The target is a DUF3806 domain-containing protein from Corynebacterium.

Target sequence: MLSMDIQQLDAETTAWKDSLLRAAQEAGFHFEPPKLFEDFETMVEQYKQAAASDPDIDVTDIQQMWGIVVGEYLREKMGMEWVVITDDYGTDLAILATAPNGDHVYSCPIIVVGKRFSPDYEPGQLEFFCNQFMVTSLAQLQ

Starting nanobody, numbered sequentially along the chain: DVQLVESGGGLVQPGGSLRLSCAASESISNSDIMAWYRQGPGEQRELVAVIYGAFYTKYADSVKGRFTISRDNAKNMVYLLMSNLRPEDTAVYYCNRGRGDPWGQGTQVTVSS

The two are predicted to dock like this:
Amino acid sequence: MLSMDIQQLDAETTAWKDSLLRAAQEAGFHFEPPKLFEDFETMVEQYKQAAASDPDIDVTDIQQMWGIVVGEYLREKMGMEWVVITDDYGTDLAILATAPNGDHVYSCPIIVVGKRFSPDYEPGQLEFFCNQFMVTSLAQLQ
Amino acid sequence: DVQLVESGGGLVQPGGSLRLSCAASESISNSDIMAWYRQGPGEQRELVAVIYGAFYTKYADSVKGRFTISRDNAKNMVYLLMSNLRPEDTAVYYCNRGRGDPWGQGTQVTVSS
Repeated sequence: MLSMDIQQLDAETTAWKDSLLRAAQEAGFHFEPPKLFEDFETMVEQYKQAAASDPDIDVTDIQQMWGIVVGEYLREKMGMEWVVITDDYGTDLAILATAPNGDHVYSCPIIVVGKRFSPDYEPGQLEFFCNQFMVTSLAQLQ
Repeated sequence: DVQLVESGGGLVQPGGSLRLSCAASESISNSDIMAWYRQGPGEQRELVAVIYGAFYTKYADSVKGRFTISRDNAKNMVYLLMSNLRPEDTAVYYCNRGRGDPWGQGTQVTVSS
């Protein structure tokens, strides 16, 4: 049986996340469709160009920033909260809500964004994921 | 907080080029989102260009294809290479990290015949 531990963000993690959100806002990131997804598609094209000559290019900073941006969009849209989830596979920042029956509905947006760093990324994949997550989550949350 | 000092501005004819520099008082890295802004007379400060991580850049539509943002983390420097300058590019140019750091004095760019 897989175990899962859910913790509120501590002060250091909150400050880190909030500093990235503030920096993204000041730098003109869009947190709402359609611009959110249009800008993401542009960033992935830049990734594909960079990765063509350097397949091991470091995506960490961009993955974290875009994960926080996408996560904040989903959090606001769905009325969720930021948490830290630890399970048998690792520890990740997540957005989460709890259904009336006690089940947890969540996504780890830094991981979600990380899966899109691929030469084979097809336009619209992130938007499709976000839309499906929202539909599925609404069904569970009632 | 990081102190940021802009330089490299000046008077240039339309079609000319300038390279702006931004010196940071502390180490900067790919973890820092760095940006150039500009403010023309009587105007609001506007975003010009962004650089973040190993490869991410973003430009205002008005400067795409003419301006290039870059950085040298080893020297704590951010640059804005401006080409094919137009009179409407006249402004004070600022660099900032967007994390509540104080604005510098900026560097004046004037494009005039």

Every structure and outcome here is a computed prediction, and no binding has been measured.

What happens with tyrosine in place of the binder's Gly53, phenylalanine in place of Ala54 and serine in place of Lys58? This CDR2 variant ranks far worse than the starting design, our reference. No reliable pose emerges. In the reference, Gly53 and Ala54 lie against the target, perhaps leaving little room for rings, and Lys58 forms a salt bridge with target Asp39 that serine cannot make.

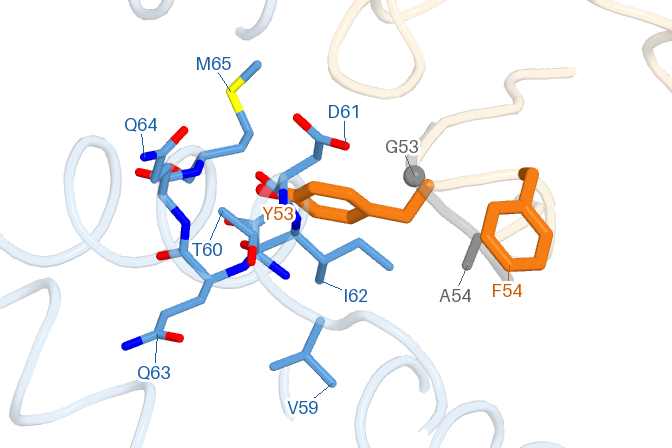
Tyr53 and Phe54 overlaid on the reference pose near Asp61 and Ile62, with old side chains gray, new ones orange and target residues blue. Only one of the repeated predictions is pictured each time, with dashes for its possible hydrogen bonds; only those that persist from model to model count as bonds in the text.

How about tyrosine in place of Ser31, tryptophan in place of Tyr52 and valine in place of Ala54? The predicted effect is strongly negative. Ser31 in CDR1 and Tyr52 in CDR2 both hydrogen-bond to target Asp61 in the reference. All three swaps add bulk, so crowding is plausible, but the variant's placement is too uncertain to tell.

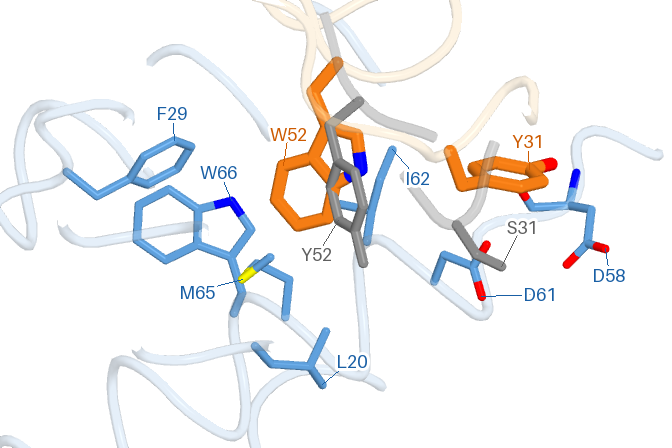
Trp52 and Tyr31 near target Asp61, Ile62 and Met65.

And asparagine in place of Gly53, proline in place of Phe55 and histidine in place of Tyr56? The variant ranks far worse, with no dependable pose. Phe55 ordinarily nestles among the target's Met43, Gln46, Tyr47, Ala50, Ile57 and Ile62, while Tyr56 meets Phe29, Met43 and Ile62. Smaller replacements probably cover this largely hydrophobic surface poorly, and proline also constrains the loop.

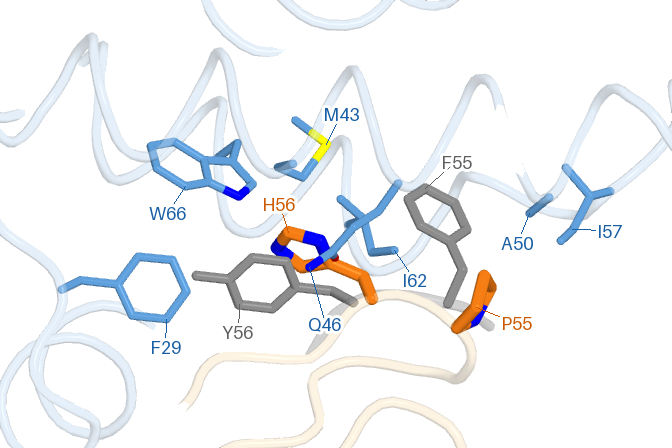
Pro55 and His56 overlaid on the reference pose near target Phe29, Met43 and Ile62.

What does tryptophan in place of Tyr52 do alone? It is computed to be highly unfavorable. The larger ring keeps target Ile62 and Met65 and reaches Leu20 and Phe29, but gives up Asp61. The binder's Lys58 also loses its hydrogen bond to the target's Gly28 backbone, suggesting that the extra bulk disturbs the loop's fit.

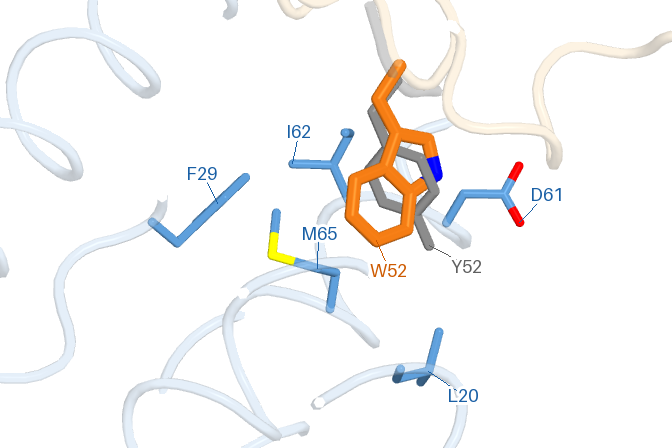
Trp52 among target Leu20, Phe29, Ile62 and Met65.

Does a single hydroxyl matter, with tyrosine in place of Phe55? The variant ranks far worse. Both rings touch the same target residues, so the contacts do not explain the drop. One possibility is the cost of burying a polar group without a hydrogen-bond partner.

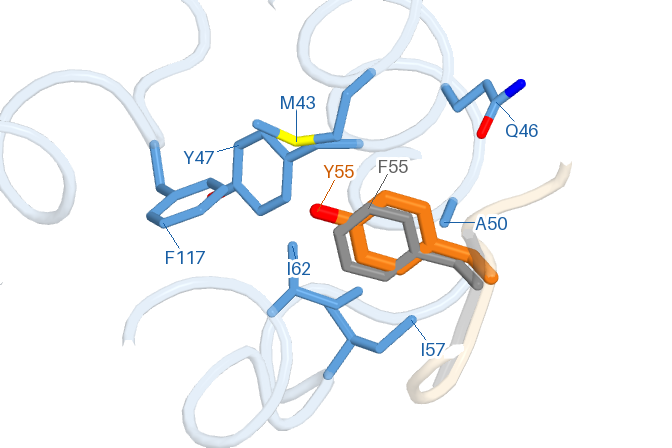
Tyr55 among target Met43, Tyr47, Ala50 and Ile62.

What comes of methionine in place of Val50, glycine in place of Arg99 and asparagine in place of Asp101? The predicted effect is positive, and this variant becomes the reference. In CDR2, Met50 meets target Phe29, where valine met Ala27. In CDR3, Arg99 only grazed the target, whereas the backbones of Gly99 and Gly100 now hydrogen-bond to its Glu26. Position 101 makes no lasting contact either way. Better packing and a closer CDR3 may both contribute.

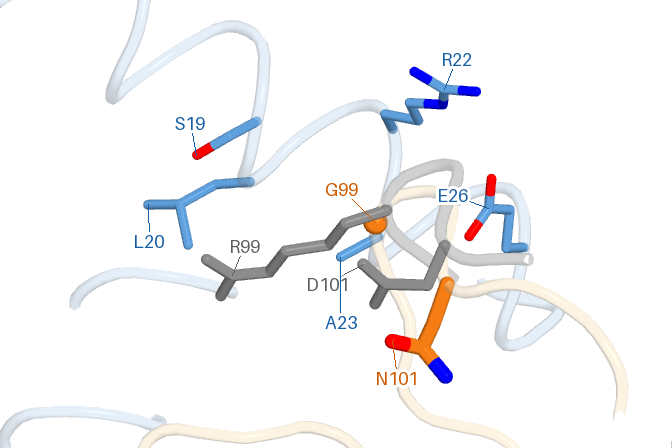
Gly99 and Asn101 with target Arg22, Ala23 and Glu26.

What about glycine in place of Ile33 in CDR1? This is computed to be very unfavorable. Isoleucine rests on target Ala23, Ala27 and Met65, and glycine holds none of them. Although the binder's Thr57 gains a hydrogen bond to target Gln46, Ser31 and Tyr52 lose theirs to Asp61, and framework Leu47 leaves Ala27. Ile33 seems to steady its neighbors as well as fill space.

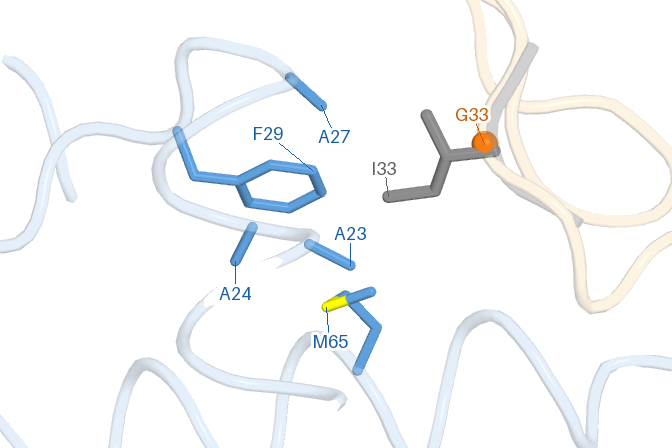
Gly33 facing target Ala23, Ala27 and Met65.

Where do we land with leucine in place of Tyr52, alanine in place of Gly98 and valine in place of Gly99? The variant ranks better, and all three swaps enter the reference. Leu52 keeps target Ile62 and Met65, although the hydrogen bonds from positions 31 and 52 to Asp61 disappear. Ala98 settles on target Ala23, which glycine only brushed. Val99 trades the backbone bond to Glu26 for packing against Arg22, Ala23 and Glu26. Nonpolar fit may outweigh the lost bonds, but no single swap can be credited.

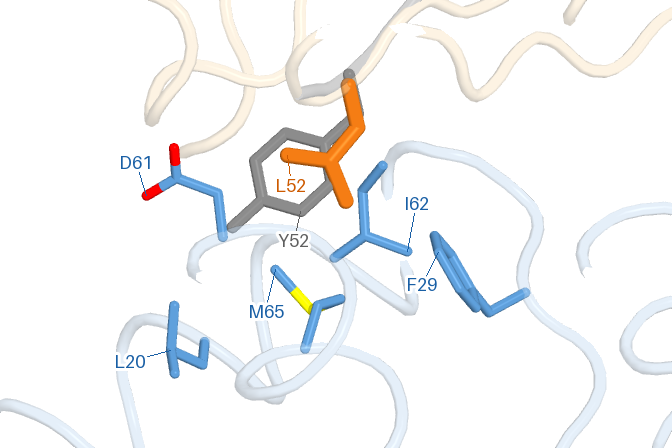
Leu52 near target Asp61, Ile62 and Met65.

How does the binder take isoleucine in place of Met50, asparagine in place of Phe55 and valine in place of Lys58? The predicted effect is sharply negative, and no convincing complex forms. Asparagine is small and polar for the hollow Phe55 fills, valine cannot pair with target Asp39, and isoleucine may miss Phe29. Any of these could be responsible.

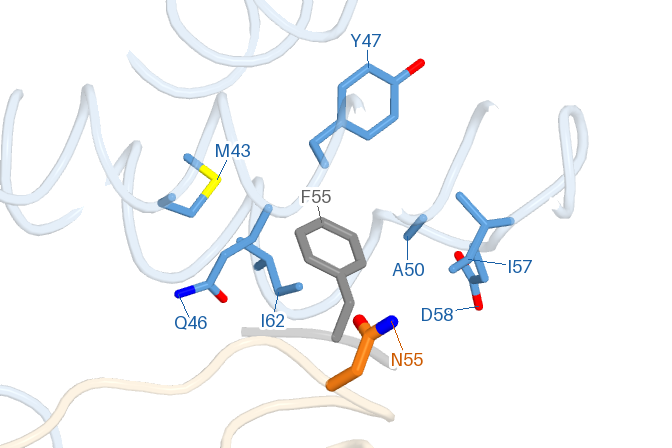
Asn55 overlaid on the reference pose among target Met43, Tyr47 and Ile62.

What follows from alanine in place of Ser31, histidine in place of Leu52 and leucine in place of Gly100? The variant ranks worse. Position 31 only skims target Asp61, before and after. His52 keeps Met65 but exchanges Ile62 for Asp61, and Leu100 leans on target Arg22 instead of hydrogen-bonding to Glu26. The loss of nonpolar packing or of that backbone bond could account for the decline.

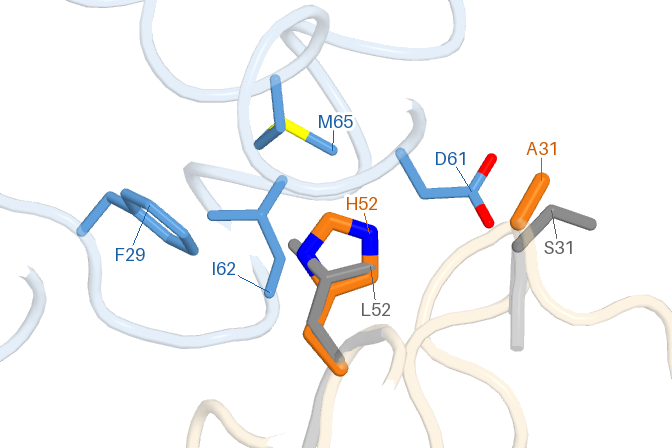
His52 and Ala31 near target Asp61, Ile62 and Met65.

Does side-chain shape count, with leucine in place of Ile33? The ranking is essentially unchanged, so Ile33 stays. Leucine keeps target Ala23 and Ala27 but not Met65. Elsewhere, binder Ser31 and Leu52 pick up Asp61, Met50 adds Ala27, and Phe55 loses Met43. Given the glycine result, hydrophobic bulk seems to matter more here than exact branching.

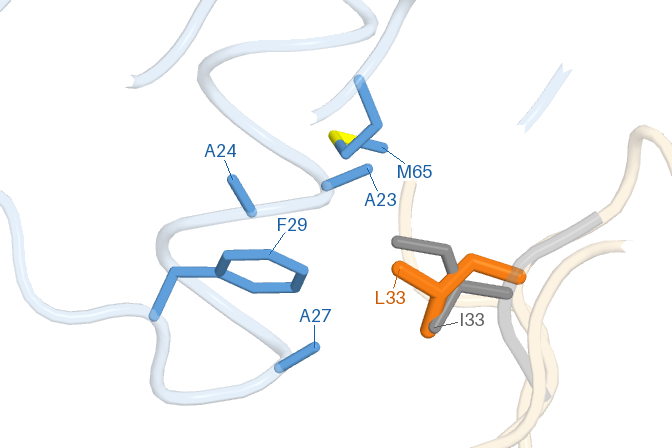
Leu33 beside target Ala23, Ala27 and Met65.

What if we put tyrosine in place of Ser31, leucine in place of Met50 and histidine in place of Lys58? The combination is computed to be strongly unfavorable, without a trustworthy pose. Histidine, shorter and mostly neutral, is unlikely to preserve lysine's links to target Asp39 and Gly28. The new ring near Asp61 or the shorter reach toward Phe29 may also cost something.

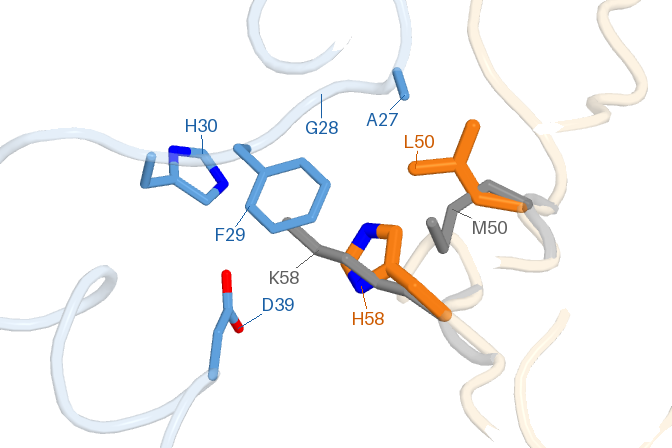
His58 and Leu50 overlaid on the reference pose near target Gly28, Phe29 and Asp39.

And glycine in place of Val99, returning to an earlier residue? This ranks better and becomes the reference. Valine's packing on target Arg22, Ala23 and Glu26 gives way to the backbone hydrogen bond to Glu26, perhaps because glycine lets the loop bend closer. The earlier gain therefore probably came from Leu52, Ala98 or both, despite the valine.

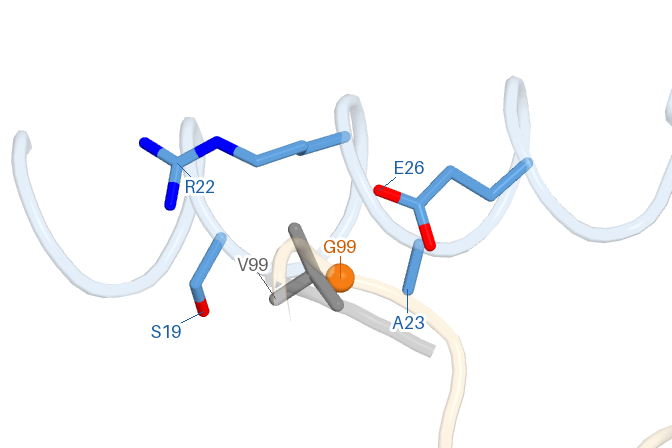
Gly99 beside target Arg22, Ala23 and Glu26.

What results from proline in place of Phe55, glycine in place of Ala98 and alanine in place of Gly99? The predicted effect is heavily negative, and the binder finds no well-defined position. The swaps remove both the ring lying against target Tyr47 and Ile62 and the methyl on Ala23, and may hinder the backbone's approach to Glu26. Their separate costs are unknown.

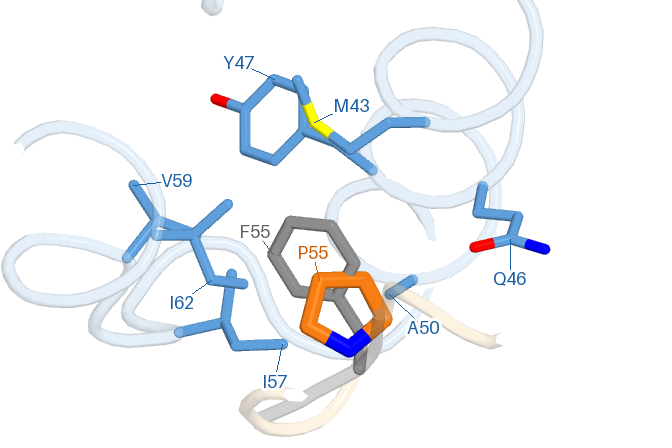
Pro55 near target Tyr47, Ala50, Ile57 and Ile62.

How do leucine in place of Ser31, leucine in place of Tyr56 and isoleucine in place of Thr57 fare? The variant ranks far worse, and its pose is unresolved. In the reference, Tyr56 spans target Phe29, Met43, Ile62 and Trp66, a patch leucine may be too small to cover. Ser31 hardly engages the target and Thr57 bonds to Gln46 through its backbone, so the lost ring is a likely but unproven cause.

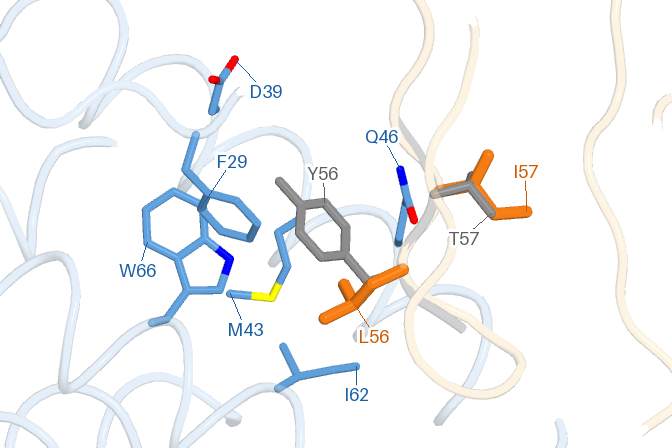
Leu56 and Ile57 overlaid on the reference pose near target Phe29, Met43, Gln46 and Trp66.

The best design overall carries Met50, Leu52, Ala98, Gly99 and Asn101. It ranks far better than the start and has a confidently predicted interface.

Its sequence: DVQLVESGGGLVQPGGSLRLSCAASESISNSDIMAWYRQGPGEQRELVAMILGAFYTKYADSVKGRFTISRDNAKNMVYLLMSNLRPEDTAVYYCNRAGGNPWGQGTQVTVSS

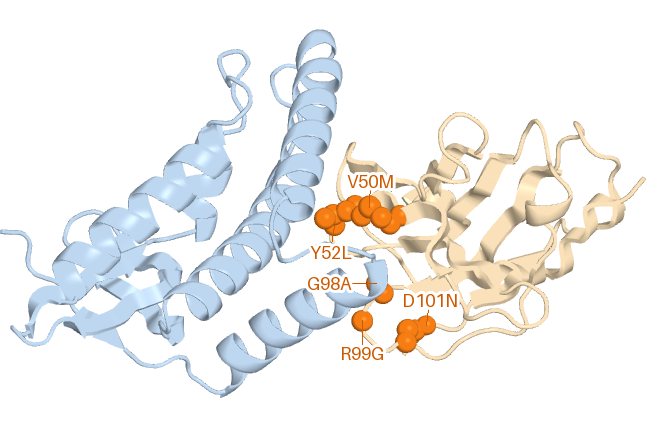
The final complex, with the target pale blue, the binder pale orange and the changed side chains as orange spheres.

What, then, does this target want? The predictions favor a hydrophobic CDR2, with phenylalanine at 55 against target Tyr47, Ala50, Ile57 and Ile62, and tyrosine at 56 over Phe29, Met43 and Trp66. Position 33 in CDR1 suits isoleucine or leucine against target Ala23 and Ala27. Met50, Leu52 and Ala98 add nonpolar contacts, though each was tested only alongside other swaps.

Around this core, the favored design keeps Lys58 paired with target Asp39, and glycines at 99 and 100 offering their backbones to Glu26. Framework Tyr37 and the Thr57 backbone add hydrogen bonds to target Glu26 and Gln46, while those to Asp61 appear dispensable.

Single swaps argue against tryptophan at 52, tyrosine at 55, glycine at 33 and valine at 99. Combined swaps suggest, less firmly, avoiding added bulk at 53 and 54 and the loss of either CDR2 ring at 55 and 56 or the lysine at 58.